Designing a nanobody against an acidic helical surface of RecX

A protein surface crowded with carboxylates is difficult to cover. Charged groups give up water when a partner settles over them, and the partner must repay that cost with salt bridges, hydrogen bonds or close packing. The site considered here, on the regulatory protein RecX from Flaviflexus, poses this problem: it is largely helical and rich in glutamate, with alanines and a few basic residues in between.

The target sequence, which may represent one domain of the protein, is: MKLTGEETPEELRKEARAIVMRQLAMMDRSRQQLIDAQTSRGVSEDLAMEMVDKFEKAGLVDDEKFAASLIRSRMAEKPISRRGLARDLDRKGISREIAEEALAEVSSDDERRAAFELARKKARSTEGLDYEVRRRRIYGALARRGFSPDQTMSAVRAVLDDNDDSSYYT

The starting nanobody sequence is: EVQLVESGGGLVQPGGSLRLSCVGSGRPLSLYRTGWYRQAPGQEPEFLARISKRGRIKYADSVKGRFTISRDLAKSTVYLQMDYLKPEDTAVYYCNALDFKTAETAWGQGTQVTVSS

Folding the sequences together gives this model.
Amino acid sequence: MKLTGEETPEELRKEARAIVMRQLAMMDRSRQQLIDAQTSRGVSEDLAMEMVDKFEKAGLVDDEKFAASLIRSRMAEKPISRRGLARDLDRKGISREIAEEALAEVSSDDERRAAFELARKKARSTEGLDYEVRRRRIYGALARRGFSPDQTMSAVRAVLDDNDDSSYYT
Amino acid sequence: EVQLVESGGGLVQPGGSLRLSCVGSGRPLSLYRTGWYRQAPGQEPEFLARISKRGRIKYADSVKGRFTISRDLAKSTVYLQMDYLKPEDTAVYYCNALDFKTAETAWGQGTQVTVSS
């Protein structure tokens, strides 16, 4: 649907509602995603926010639930740190307050296992390369997923310098 | 899964008060964000209030100052104190619980509140 600039207020509201409905038919969305979907198609920011407020009041938009779903989905998809998850939530427009509460479900043990899993995978894919090349590539992979230097060093030691049997550390 | 049962609804005169209770069983309510919604016949559901896992509270503007959410985790119960009730508050009231670990929401079956003169 395209806006021509000749729409009545009622036509604009109908289009804004249709955009939100189509987005939600596909999957759960954050408030900001639904605002952006409307404004990118020419709906004013004020109308876009008003429309999303109506859906939120009805329980059809819920950033706390969205944050919980995103964390669960991302951790099932790939090894990632709490810091990496926080970046993903921020990109989706989730407030720091909501993100912190949702991320409280991610433990230090979860992070340690994710770092080890990624490091082990990278160590296997760089087998046969010089030690410093392998080390550098493992560091890079973990850094991109938001792992701290300490988490990265521990994971590198576990896969390159020590036995990589994770049962030893659980 | 947590199972939720609302109670405390009934008939009340305008200006009156009611206290709704939502008892959770199966899993501790400390694991959940809990909240209250209502729905009047022929209308969309309406968010009223919620309390996060850590105890942070949010109210809908329409009920702020008149409604108070609270909980007693030892009794596995969430409350909605409703004061200065108006005929427009007539609806079925539902509690819910969001599990941050699974992203799933449980709902109660509802309790009727009728405010009539």
């Amino acid at each position: 649907m395209k806006l021509t600039g000749e729409e009545t207020p009622e036509e604009l509201r109908k289009e804004a509602r249709a955009i939100v409905m189509r987005q939600l038919a596909m999957m759960d969305r954050s408030r900001q995603q639904l605002i952006d979907a409307q404004t990118s198609r020419g709906v004013s920011e004020d109308l876009a926010m008003e429309m999303v407020d109506k859906f939120e009041k009805a329980g059809l938009v819920d950033d706390e639930k969205f944050a919980a779903s995103l964390i669960r989905s991302r951790m099932a998809e790939k090894p990632i740190s709490r810091r990496g998850l926080a970046r993903d939530l921020d990109r989706k427009g989730i407030s720091r307050e909501i993100a912190e509460e949702a991320l409280a479900e991610v433990s230090s043990d979860d992070e340690r296992r994710a770092a080890f899993e990624l490091a082990r995978k990278k160590a296997r894919s760089t087998e046969g390369l010089d030690y410093e090349v392998r080390r550098r590539r493992i560091y890079g992979a973990l850094a991109r997923r938001g792992f701290s230097p300490d988490q990265t060093m521990s994971a590198v030691r576990a896969v390159l310098d020590d036995n990589d049997d994770s049962s030893y550390y659980t | 899964e947590v199972q939720l049962v609302e109670s405390g609804g009934g008939l009340v005169q305008p200006g009156g008060s009611l206290r709704l209770s939502c008892v959770g069983s199966g899993r501790p309510l400390s694991l959940y964000r809990t909240g209250w919604y209502r729905q009047a016949p022929g209308q969309e559901p309406e968010f009223l209030a919620r309390i996060s896992k850590r105890g942070r509270i949010k109210y809908a503007d329409s009920v702020k100052g008149r409604f108070t959410i609270s909980r007693d985790l030892a009794k596995s119960t969430v409350y909605l104190q409703m004061d200065y009730l108006k005929p427009e508050d007539t609806a079925v009231y539902y509690c819910n619980a969001l599990d941050f670990k699974t992203a799933e929401t449980a709902w109660g079956q509802g309790t009727q509140v009728t405010v009539s003169s």

Residues are numbered sequentially along each chain, without an antibody numbering scheme. All structures and binding outcomes described here are computed predictions, and none rests on a measured affinity. Each round makes a replacement in the parent sequence, meaning the best design so far, and is judged against it.

The first round makes the replacement F100Y in the binder's CDR3, and predicted affinity increases. Phenylalanine lies against target E64, E101, A102 and E105. Tyrosine keeps the packing with the latter three and forms a hydrogen bond to E64, while binder R54 gains packing and a backbone hydrogen bond with target E101. A ring tipped with a hydroxyl plausibly suits a patch bordered by carboxylates. F100Y enters the parent sequence.

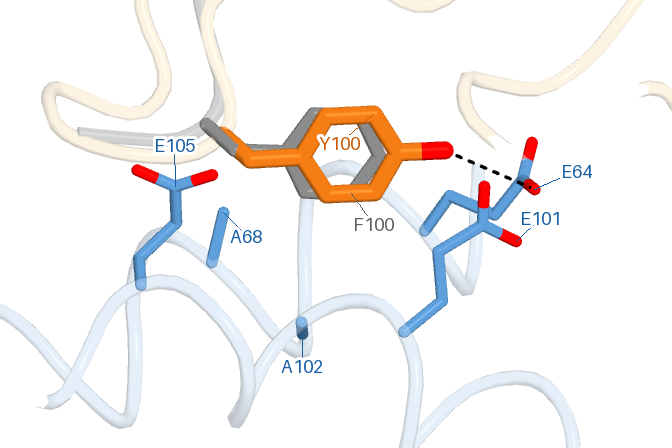
F100Y is shown with the old side chain in gray, the new one in orange, and target E64, A68, E101, A102 and E105 in blue. In every panel, a dashed line is a polar contact in that particular model; the text follows the consensus of the predictions, so the two can differ.

With R33S in CDR1, computed binding goes down sharply. The arginine forms salt bridges with target D62 and E64, whereas the serine variant cannot be placed reliably on the target. Serine is short and neutral, so the loss of this charge pairing is a likely cause. R33 stays.

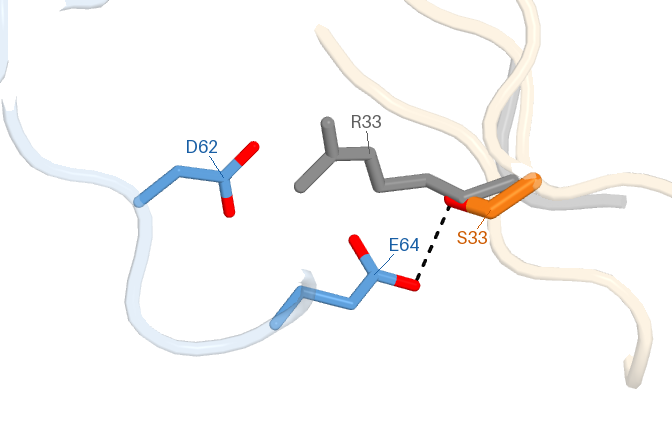
R33S is shown beside target D62 and E64.

Y100L leaves predicted affinity essentially unchanged. Of the tyrosine's target partners, leucine retains only E105, and binder K53 and R54 lose their backbone hydrogen bonds to target E101. The contacts do not explain why these losses cost so little. The parent sequence keeps tyrosine.

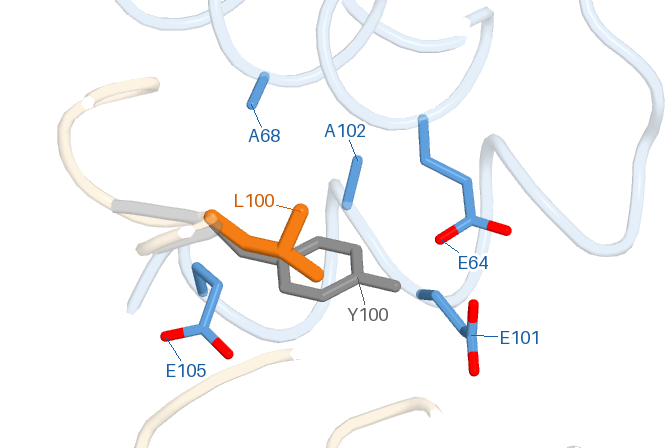
Y100L is shown with target E64, A68, E101, A102 and E105.

The CDR3 replacement L98N ranks far worse. Leucine rests against target E64 and K65, and with asparagine no dependable model of the complex emerges. The two side chains are similar in size, which suggests that the position needs a nonpolar surface to meet the methylene groups of those charged residues. L98 is retained.

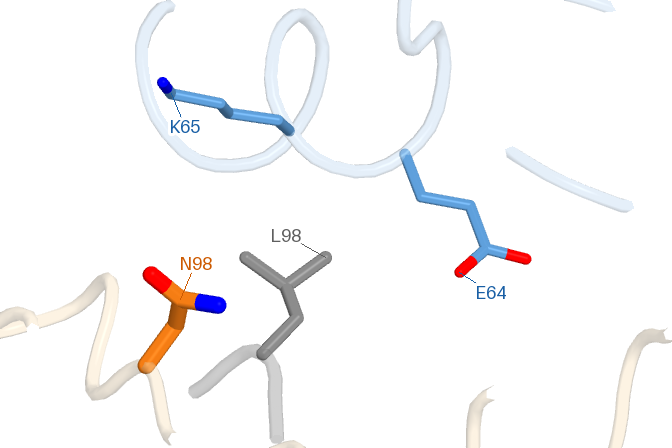
L98N is shown next to target E64 and K65.

The Y100I variant is predicted to bind worse. Isoleucine, like leucine, reaches only target E105, and the backbone hydrogen bonds from binder K53 and R54 to target E101 again disappear. A new backbone hydrogen bond between binder T102 and target R72 does not make up the difference. Since leucine is tolerated with similar losses, isoleucine's branching close to the backbone may be the difficulty. The replacement is dropped.

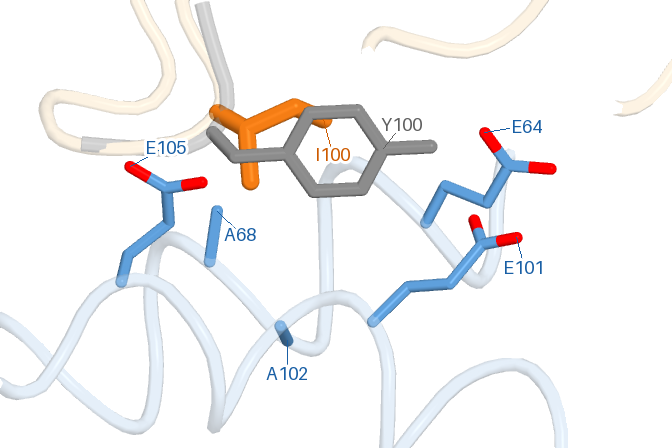
Y100I is shown among target E64, A68, E101, A102 and E105.

On making R33Y, the modelled interface deteriorates severely. The arginine that pairs with target D62 and E64 is gone, and the binder's placement becomes uncertain. A large neutral residue thus fails as a small one does, pointing to a need for positive charge that bulk cannot meet. The parent sequence is unchanged.

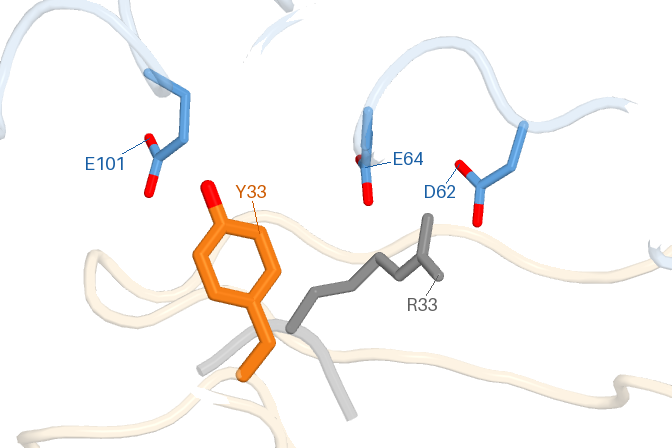
R33Y is shown with target D62, E64 and E101.

R50F, in CDR2, ranks about level with the parent sequence. In the parent model this arginine forms salt bridges with target E56 and E64; phenylalanine instead lies against E64. Packing may offset the lost charge pairs, or they may matter little because binder R33 and R56 also engage E64. R50 is kept.

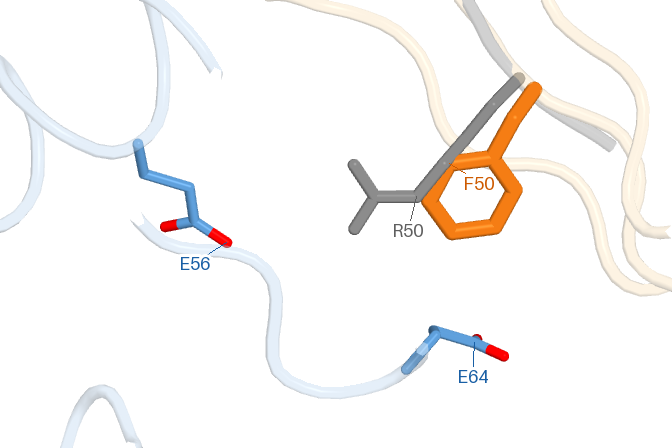
R50F is shown near target E56 and E64.

With T105I in CDR3, computed binding goes up. Threonine only grazes target K65, whereas isoleucine makes firm contact with it. Lysine carries a long hydrocarbon stem beneath its charge, and a larger, nonpolar neighbour probably covers that stem more effectively. The parent sequence now carries F100Y/T105I.

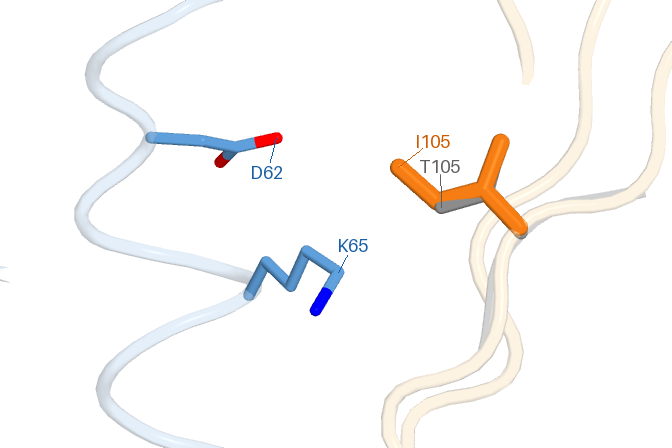
T105I is shown with target D62 and K65.

The CDR2 replacement R54S has no appreciable effect on predicted affinity. The backbone hydrogen bond to target E101 persists, and serine exchanges the arginine's packing on that residue for another hydrogen bond. Positive charge appears dispensable here, but the replacement is not carried forward.

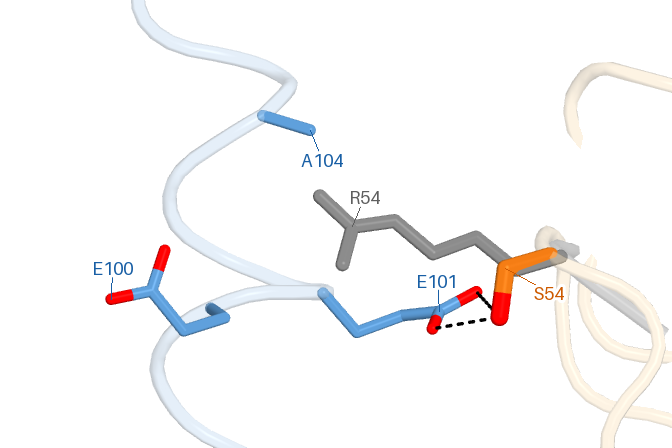
R54S is shown beside target E100, E101 and A104.

Computed binding holds steady with R50K. Lysine preserves the arginine's salt bridge to target E64, as might be expected of another long cation. Small shifts occur elsewhere, including a new salt bridge from binder R54 to target E100 and lost packing between binder K53 and target E101, with no net benefit. The parent sequence retains arginine.

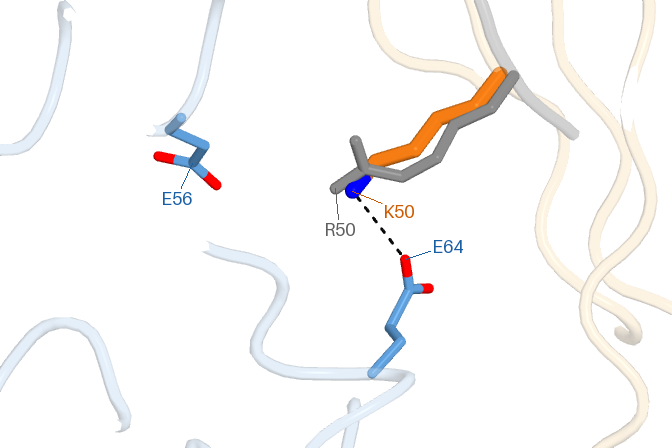
R50K is shown with target E56 and E64.

Predicted affinity decreases with L98F. The ring keeps leucine's contacts with target E64 and K65 and extends to A68, but binder Y100 no longer rests on target A102, nor binder K53 on target E101. The extra bulk may disturb the seating of the neighbouring loops. Together with the asparagine result, this suggests that both size and nonpolar character matter, and leucine remains.

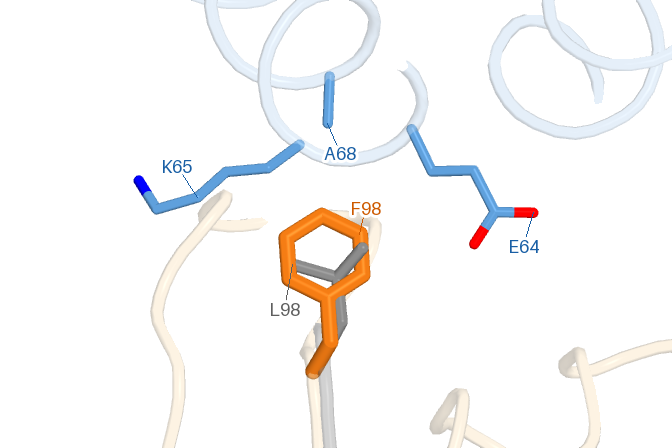
L98F is shown against target E64, K65 and A68.

R54G is predicted to bind about as well as the parent sequence. Glycine gives up the arginine's packing but maintains the backbone hydrogen bond to target E101, which requires no side chain. Neighbouring binder K53 loses its own backbone hydrogen bond and packing with E101, at no evident cost. The replacement is not adopted.

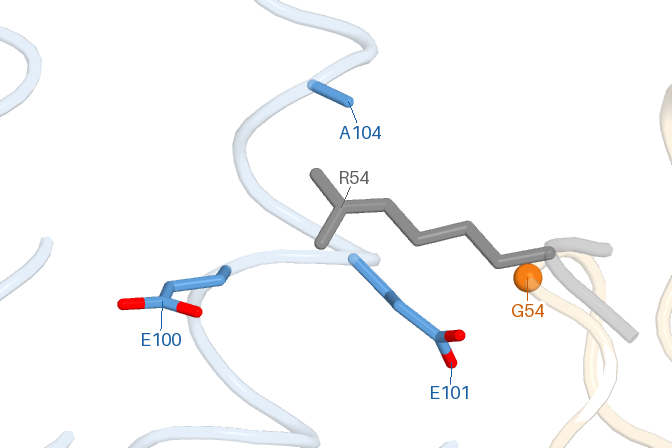
R54G is shown near target E100, E101 and A104.

R54L ranks neither better nor worse. Leucine reproduces both the backbone hydrogen bond and the packing that arginine makes with target E101. Because serine, glycine and leucine all serve about equally, any contribution from this position probably comes through its main chain. R54 stays in the parent sequence.

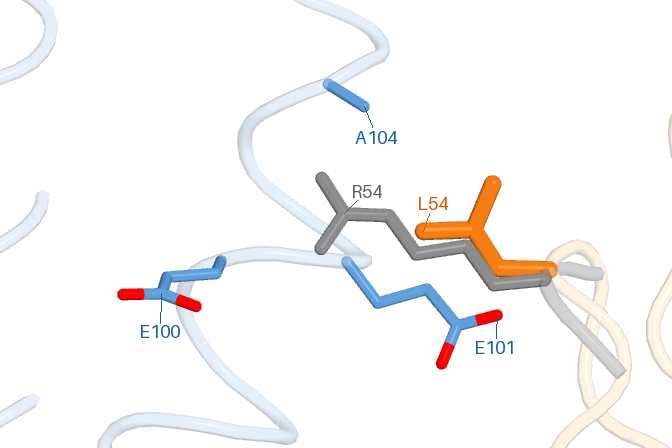
R54L is shown with target E100, E101 and A104.

With Y100V, predicted affinity decreases steeply. In the current parent model, tyrosine lies across target E101, A102 and E105, though its earlier hydrogen bond to E64 is absent. Valine contacts E105 alone. Binder K53 gains packing on target E105, but both it and R54 lose their backbone hydrogen bonds to E101. These losses resemble those with leucine, so contacts alone do not explain the size of the effect; valine may suffer from combining isoleucine's early branching with a shorter reach. Tyrosine is retained.

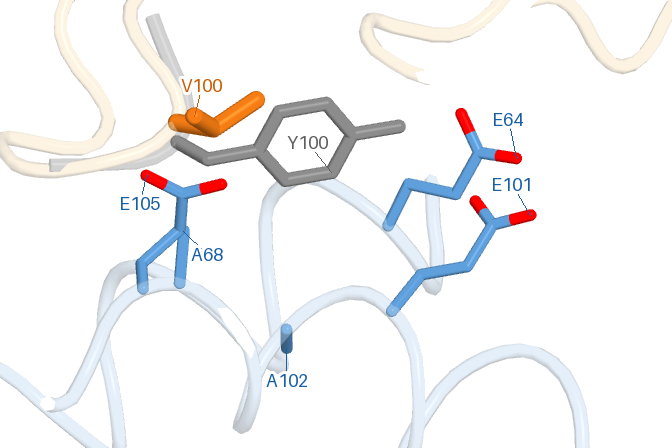
Y100V is shown among target E64, A68, E101, A102 and E105.

The CDR2 replacement R56E ranks worse. Arginine forms salt bridges with target E64 and E101 and leans on E97, while glutamate finds no lasting partner on the target. The reversed charge is probably repelled by this acidic cluster, and a new salt bridge between binder R54 and target E100 does not compensate. R56 is kept.

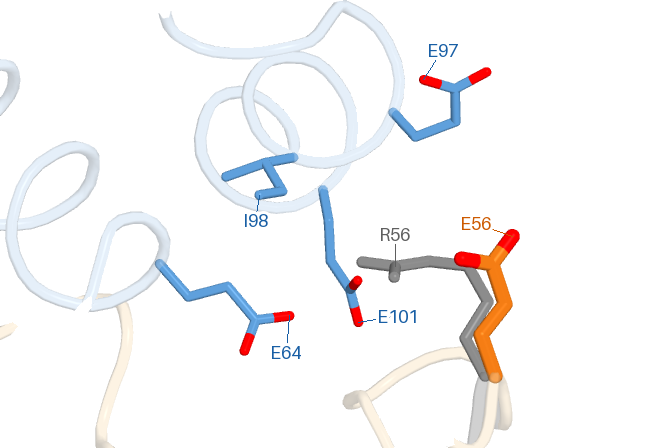
R56E is shown with target E64, E97, I98 and E101.

The best design overall is F100Y/T105I, which is predicted to bind far better than the starting nanobody and has a confidently modelled interface.

Its sequence is: EVQLVESGGGLVQPGGSLRLSCVGSGRPLSLYRTGWYRQAPGQEPEFLARISKRGRIKYADSVKGRFTISRDLAKSTVYLQMDYLKPEDTAVYYCNALDYKTAEIAWGQGTQVTVSS

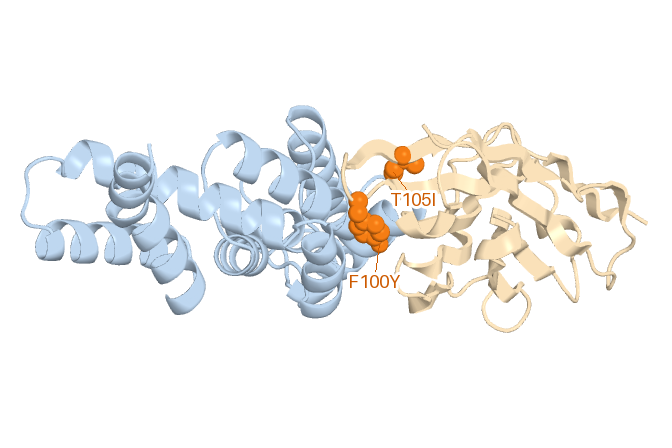
The whole final complex is shown with the target in pale blue, the binder in pale orange and the F100Y/T105I side chains as orange spheres.

The predictions favor a binder that meets this acidic surface with well-placed positive charges and closely fitted packing. Arginine is preferred at binder position 33, facing target D62 and E64, and at 56, facing E64 and E101. In CDR3, the preferred residues are leucine at 98 and isoleucine at 105, both against target K65, and tyrosine at 100, across target E101, A102 and E105, with leucine a comparable alternative there. Binder positions 50 and 54 tolerate every replacement tried. Other modelled contacts, such as those of framework E46 and F47 with target K57 and of binder K53 with target E105, remain untested. The changes to avoid, on these predictions, are a neutral residue at 33, an acidic one at 56, a polar or bulky aromatic one at 98, and isoleucine or valine at 100.